Mutations in a nanobody designed against a Streptacidiphilus P-II protein

The target is nitrogen regulatory protein P-II 1/nitrogen regulatory protein P-II 2 from Streptacidiphilus.

Target sequence: MKLITAVLPASGFERVHEALRTLGIPGVTVTTVFARGVGPAHDEVYRGTRRRVELQPAVRLDLVTPDADAPDIVHVIAVAGVRGSIWVTPVERVVRIRTREWGETAL

Starting nanobody, numbered sequentially along the chain: QVQLVESGGGLVQAGGSLRLSCAASESLSSIKYVGWFRQAPGPEREFVATIRWSSGRTYYRNSVKGRFTISRDNAKNTVYLQMNNMKPEDTAVYYCAAQEGDYIDGEDIFDYWGQGTQVTVSS

Folding the sequences together gives this model.
Amino acid sequence: MKLITAVLPASGFERVHEALRTLGIPGVTVTTVFARGVGPAHDEVYRGTRRRVELQPAVRLDLVTPDADAPDIVHVIAVAGVRGSIWVTPVERVVRIRTREWGETAL
Amino acid sequence: QVQLVESGGGLVQAGGSLRLSCAASESLSSIKYVGWFRQAPGPEREFVATIRWSSGRTYYRNSVKGRFTISRDNAKNTVYLQMNNMKPEDTAVYYCAAQEGDYIDGEDIFDYWGQGTQVTVSS
């Protein structure tokens, strides 16, 4: 099992979410975050003070998938999102709380 | 270095069809994905369709699914995009791209790009 994590600018999230739905991915967890390096830094002027804004609002998505599917899911996220970061983590165990199913049946 | 050359672009009326070809200068056996992207008036180059070279599995932008078909010819090292029922919104420069390496954070997804071919759909 693999955990696929992506951090995307908000402009790319809807495209990625639609693409994953088309693949039939059963579940995706979405978290609103702030991230450096997801979009361009900019200056803001607020009450006469200039400051550099480097933390941008972004969306983190997480999903768990069988090892065999992980390369294709990473590919789909990458092409649909255009910008952002994707990383893959091994998952030792997955259990669905309601059914107590294990492994791939818990997805 | 793989060189990619697109052909088959041109002018077509709405509802018409075009077939794009992308010929590679050498074997694509080490390539993971080959795909089509387009640049319309606007800020970003858009994903259109990709094919996993080893399996032939295809992925489509939702707006072209059912109208466009990506395919490959392994023996000719060529990828095709059959575009049917074309709309004015499909007007763009279409680019062929190939991914050889694994995705690496902070790098371009596709390692090789063609020069592009213009497709114009008149109403």

All structures and binding effects described here are predicted by computation, and none has been measured.

1. R57I, in CDR2, gives a poorer predicted binder than the starting design, which remains the incumbent. The binder's R57 forms a salt bridge with D72, an acidic residue on a target helix. Isoleucine has no charge to offer, and the mutant cannot be placed on the target with confidence. Loss of the charge pair is the likely cause.

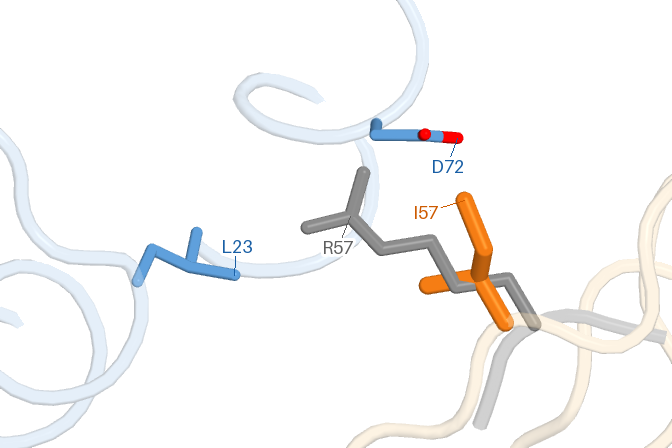
R57I beside target L23 and D72, with the old side chain in gray, the new one in orange and target residues in blue. Each close-up shows one of several predicted models, with close polar atoms joined by dashes; only those that persist from model to model count as bonds in the text.

2. Q99S, in CDR3, is computed to be unfavorable. The glutamine only grazes target H75, yet with the shorter serine no reliable binding mode emerges. Reach toward H75 may matter, but so faint a contact does not fully explain the result.

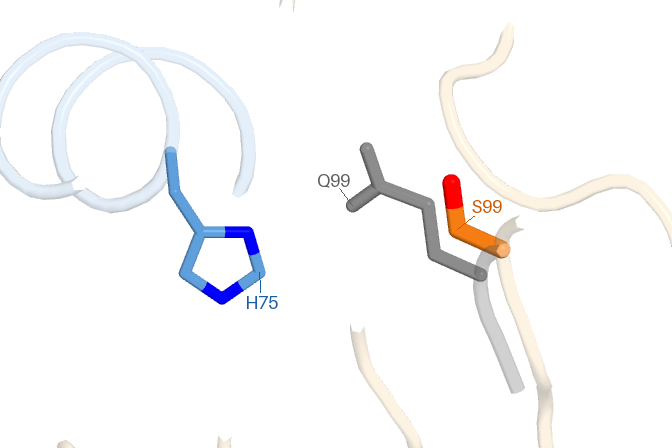
Q99S shown with target H75.

3. Y33N, in CDR1, is a predicted loss. The tyrosine hydrogen-bonds to target D72 and lies against target H75, whereas the mutant's position on the target is uncertain. Asparagine can still make hydrogen bonds, so the missing feature is probably the ring, with its length and broad surface.

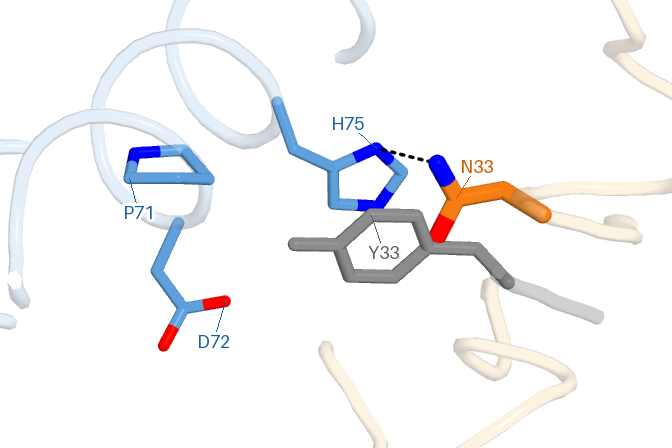
Y33N near target P71, D72 and H75.

4. The double mutant T50V/R57Y is inferior by the score. In the incumbent, T50 in CDR2 both touches and hydrogen-bonds to target H75, while R57 pairs with target D72. Valine keeps threonine's shape but lacks its hydroxyl, and tyrosine lacks arginine's charge. No dependable complex is modelled. Because replacing R57 alone is already unfavorable in mutant 1, the cost of T50V cannot be judged.

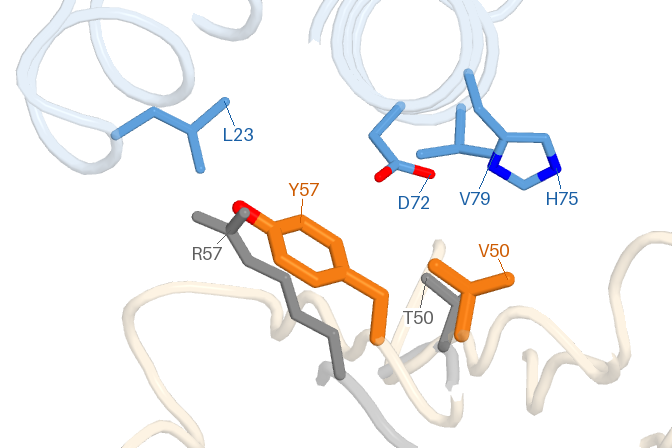
T50V/R57Y with target L23, D72, H75 and V79.

5. Y33N/Q99T is expected to hurt. The binder again gives up the tyrosine that engages target D72 and H75, and its glutamine near H75 becomes a shorter, branched residue. The mutant has no well-defined placement. Q99T evidently does not rescue Y33N, though its own effect is unknown.

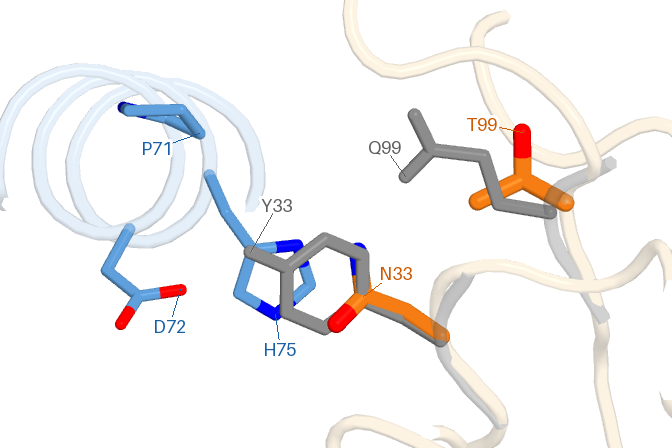
Y33N/Q99T laid onto the earlier design's pose, with target P71, D72 and H75.

6. Y33I/Y103V/D105Y is a poorer predicted binder. Besides removing the ring beside target H75, it changes the part of CDR3 that meets the target. The binder's Y103 rests on target V74, A78 and I86 and hydrogen-bonds to the backbone of G84, and its D105 contacts and hydrogen-bonds to target S85. Valine probably cannot span the same patch, and tyrosine at 105 puts bulk in place of a small acid. The resulting structure is too uncertain to describe, and the loss cannot be assigned to one mutation.

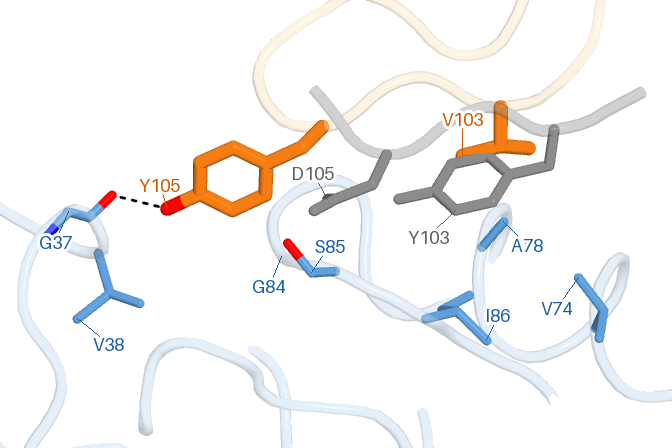
Y103V/D105Y among target residues including V74, A78, G84, S85 and I86.

7. Y33I alone is computed to be unfavorable. The tyrosine's contacts with target D72 and H75 have no identifiable replacement, since the mutant does not settle convincingly on the target. With both a polar and an aliphatic substitute faring poorly, position 33 appears to need something more specific, plausibly a flat aromatic face against H75.

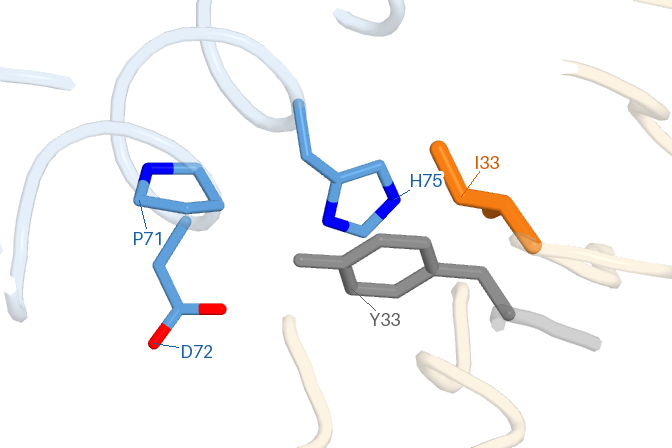
Y33I beside target P71, D72 and H75.

8. R52Q, in CDR2, is a predicted loss, and the starting design is still the incumbent. The binder's R52 lies along target D72 and forms a salt bridge with it. Glutamine is polar but shorter and neutral, and it yields no trustworthy model of the complex. As in mutant 1, the result suggests that a positive partner for D72 is valuable.

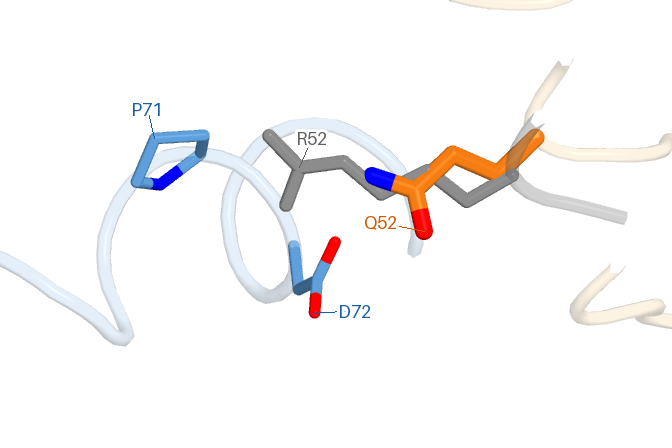
R52Q with target P71 and D72.

9. I104P, in CDR3, is a predicted gain and becomes the incumbent. The isoleucine has no persistent contact with the target, and the proline only brushes target V74. Elsewhere, the binder's Y33 adds hydrogen bonds to the backbone of target P71 and D72, and its D102 comes to rest on P71. The salt bridge from binder E44 to target R15 disappears, as do the contact of Y103 with target I86 and the hydrogen bond from D105 to target S85. Proline restricts the backbone, so the benefit may come from a loop shape that seats the binder better around P71.

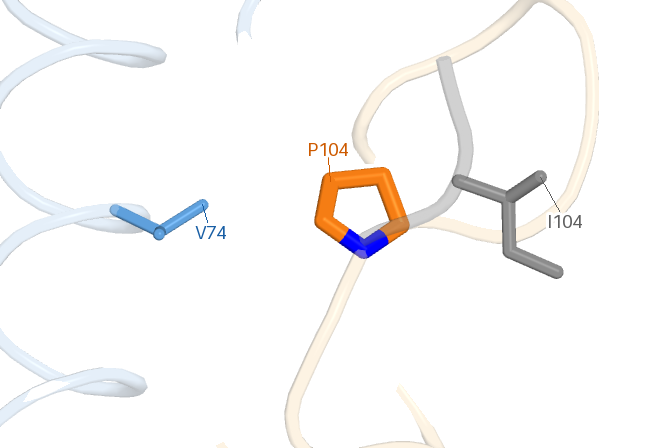
I104P near target V74, with the old binder laid onto the new pose.

10. Y33F/G101E is superior by the score, and both mutations are carried forward. Without the hydroxyl, position 33 gives up its hydrogen bonds to target P71 and D72, but the phenyl ring sits against D72 and H75. Neither glycine nor glutamate at 101 holds a contact with the target. The binder's R52 gains close contact with D72 and its Q99 gains a hydrogen bond to H75, while its Y59 loses contact with H75. This fits the idea that the ring matters more than the hydroxyl at 33, although an indirect contribution from G101E cannot be separated out.

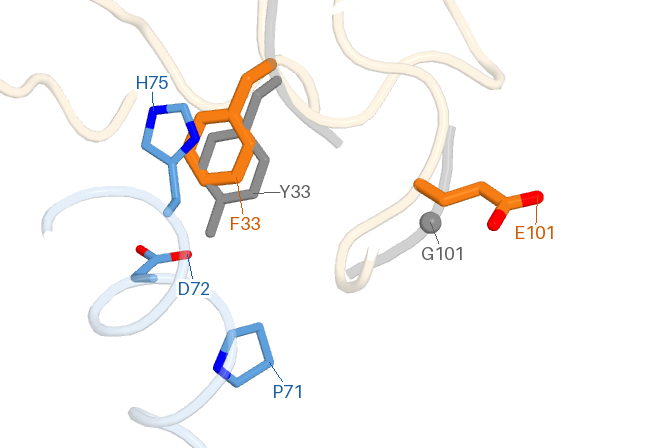
Y33F/G101E shown with target P71, D72 and H75.

11. D105Q/E107D/F110L, all in CDR3, gives a better predicted binder and replaces the incumbent. Positions 105 and 107 have no lasting target contact on either side of this change. F110 lies against target H75 and V79, and the smaller leucine keeps neither contact. The contacts therefore do not explain the gain. A change in loop conformation or the removal of a negative charge could contribute, but no single mutation can be credited.

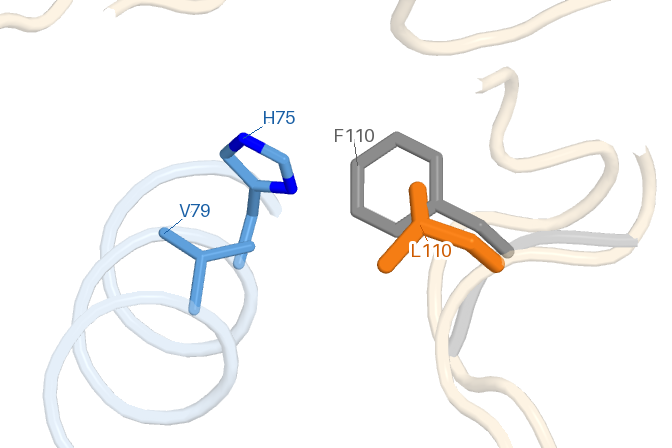
F110L beside target H75 and V79.

12. Y59G, in CDR2, is expected to hurt. The tyrosine covers target L23, D72 and V76 and hydrogen-bonds to D72, whereas glycine makes only glancing contact with target T22 and L23. The binder's F47 now reaches target A80, and its R57 meets L23 and hydrogen-bonds to that residue's backbone, while its R52 loses packing against D72. The new contacts apparently do not make up for a ring that serves both a hydrophobic patch and the neighboring acid.

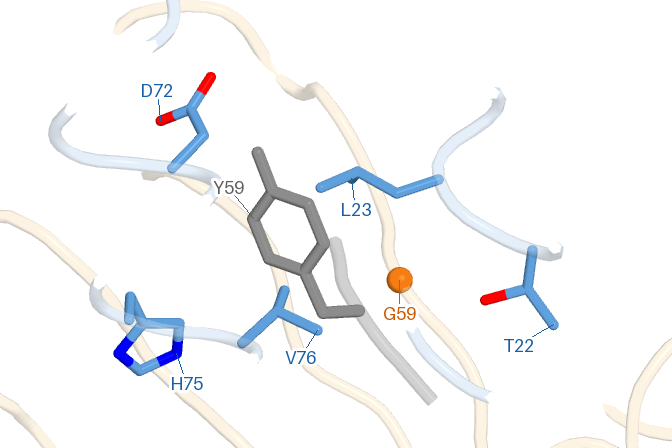
Y59G with target T22, L23, D72, H75 and V76.

13. F33Y/S55R/Q105D is inferior by the score. The restored tyrosine recovers its hydrogen bonds to target P71 and D72 and stays against H75. Position 55, previously without a stable contact, forms a salt bridge with D72, as does the binder's R57, while its R52 no longer lies closely along that residue. Position 105 remains out of steady contact. Extra polar bonds thus do not guarantee a predicted gain. Crowding arginines around one carboxylate may be costly, but either reversion could also be responsible.

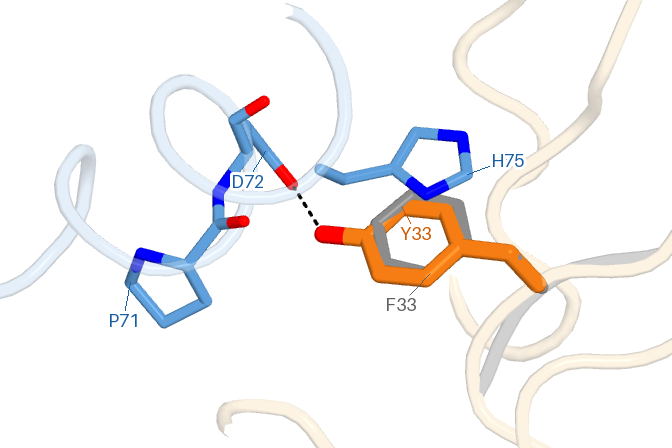
F33Y near target P71, D72 and H75.

14. Y59F/Y103D is computed to be unfavorable. Phenylalanine at 59 keeps the contacts with target L23, D72 and V76 and adds H75, but cannot hydrogen-bond to D72. The binder's Y103, which in this incumbent rests on target P71, V74 and V88, becomes an aspartate with no regular contact. Its R57 gains a salt bridge with D72, but the packing of R52 on D72, that of D102 on P71 and the hydrogen bond from Q99 to H75 are lost. A short, charged side chain is a poor match for the nonpolar patch, though the missing hydroxyl at 59 may share the blame.

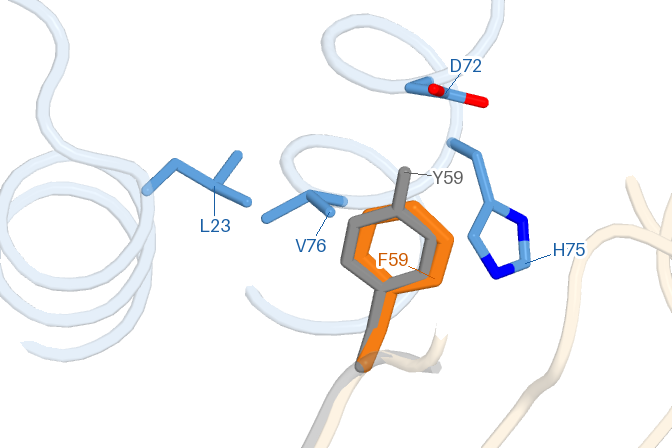
Y59F beside target L23, D72, H75 and V76.

15. R52F/Y103I brings a large predicted loss. It removes the arginine that pairs with target D72 together with the ring that covers target P71, V74 and V88, and no credible bound arrangement remains. Phenylalanine cannot balance the acid's charge, and isoleucine, though hydrophobic, may lack the reach of tyrosine. Their separate costs are unresolved.

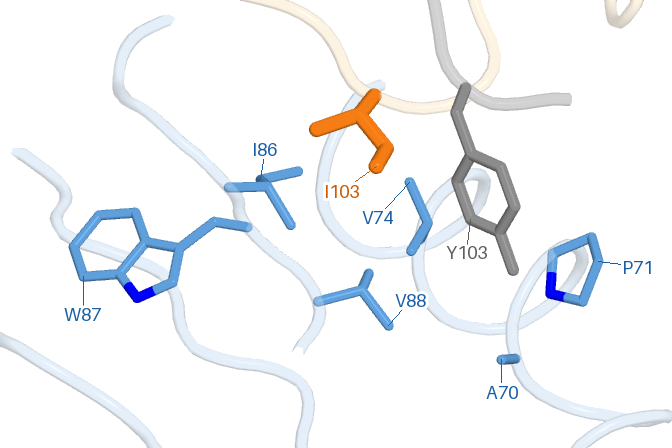
Y103I among target A70, P71, V74, I86, W87 and V88.

16. T50N/D102N/Y103F is a far poorer predicted binder. In the incumbent, T50 hydrogen-bonds to target H75, D102 touches target P71, and Y103 lies over target P71, V74 and V88. Each substitution is chemically modest, yet together they leave the binding mode undetermined. Altered hydrogen-bond geometry at 50, the lost charge at 102 and the lost hydroxyl at 103 are all possible causes.

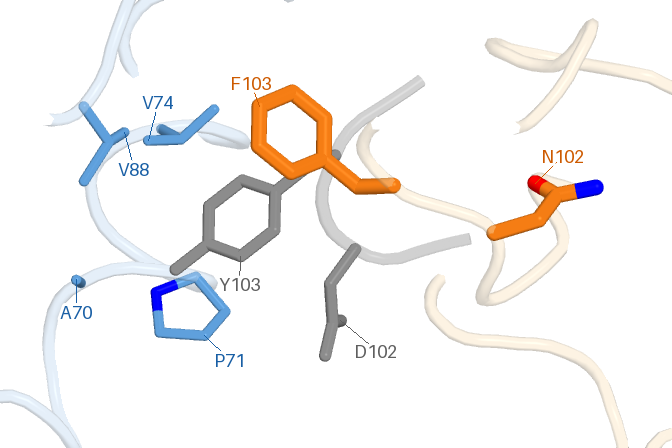
D102N/Y103F laid onto the earlier design's pose, with target A70, P71, V74 and V88.

17. R52F/Y103W is computed to be strongly unfavorable. The binder shifts on the target. Its F52 touches target D72, H75 and V76 without the former salt bridge, and its W103 keeps target P71 and V74 but exchanges V88 for A70. The binder's R57 contacts target L23 and hydrogen-bonds to its backbone, while its Y59 leaves L23 and D72 for target A19, losing its hydrogen bond. Both mutants containing R52F fare very poorly, which points toward the salt bridge, but both also alter Y103.

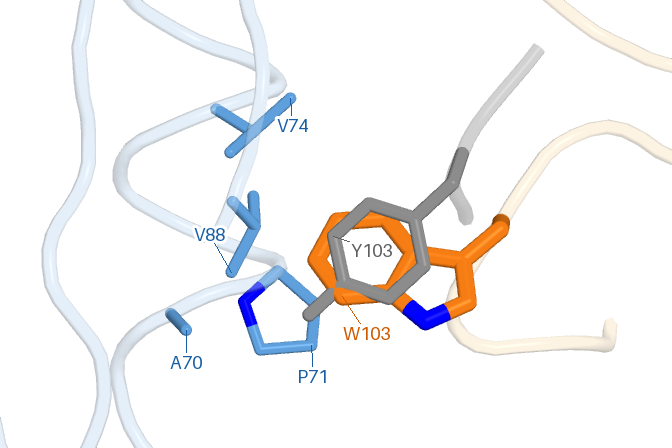
Y103W with target A70, P71, V74 and V88.

The best design overall is mutant 11, which carries Y33F/G101E/I104P/D105Q/E107D/F110L. It is a far better predicted binder than the starting nanobody, and its interface is modelled with confidence.

Final sequence: QVQLVESGGGLVQAGGSLRLSCAASESLSSIKFVGWFRQAPGPEREFVATIRWSSGRTYYRNSVKGRFTISRDNAKNTVYLQMNNMKPEDTAVYYCAAQEEDYPQGDDILDYWGQGTQVTVSS

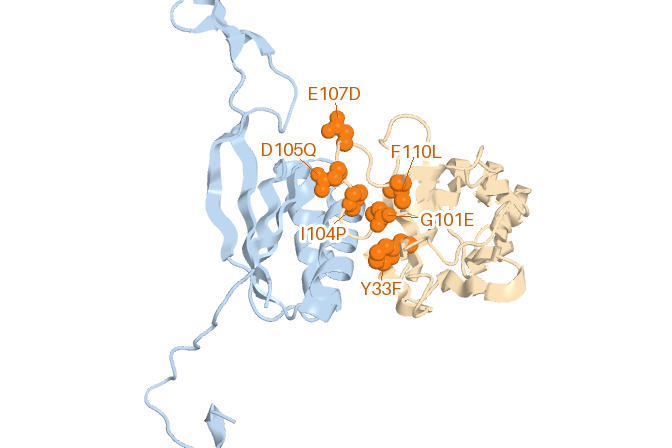
The whole final complex, with the target in pale blue, the binder in pale orange and the side chains that differ from the start as orange spheres.

The predictions favor a binder centered on target D72 and H75. At D72, they favor an arginine at binder position 52 for the salt bridge and a tyrosine at 59, which hydrogen-bonds to the acid while covering target L23 and V76. At H75, they favor an aromatic ring at binder position 33, phenylalanine in the best design, with hydrogen bonds from T50 and Q99. The binder's R57 is also worth keeping on the evidence of the starting design, although its salt bridge is absent from the final one.

Around this center, the favored contacts are largely nonpolar. Tyrosine at binder position 103 covers target P71, V74 and V88, and every mutant replacing it is a predicted loss, though always alongside other mutations. In the final model, binder D102 also touches P71, I109 meets target A78, and framework F37 and F47 meet target V79. Binder N62 hydrogen-bonds to target E18 and T22, with K65 also against T22. The roles of I109 and these framework residues are untested by mutation. Proline at 104 is the one change shown to be a predicted gain on its own, probably through loop shape.

The predictions argue against removing the rings at binder positions 33, 59 or 103, neutralizing R52 or shortening Q99. They also give no support to adding further charged partners around target D72 simply to make more bonds.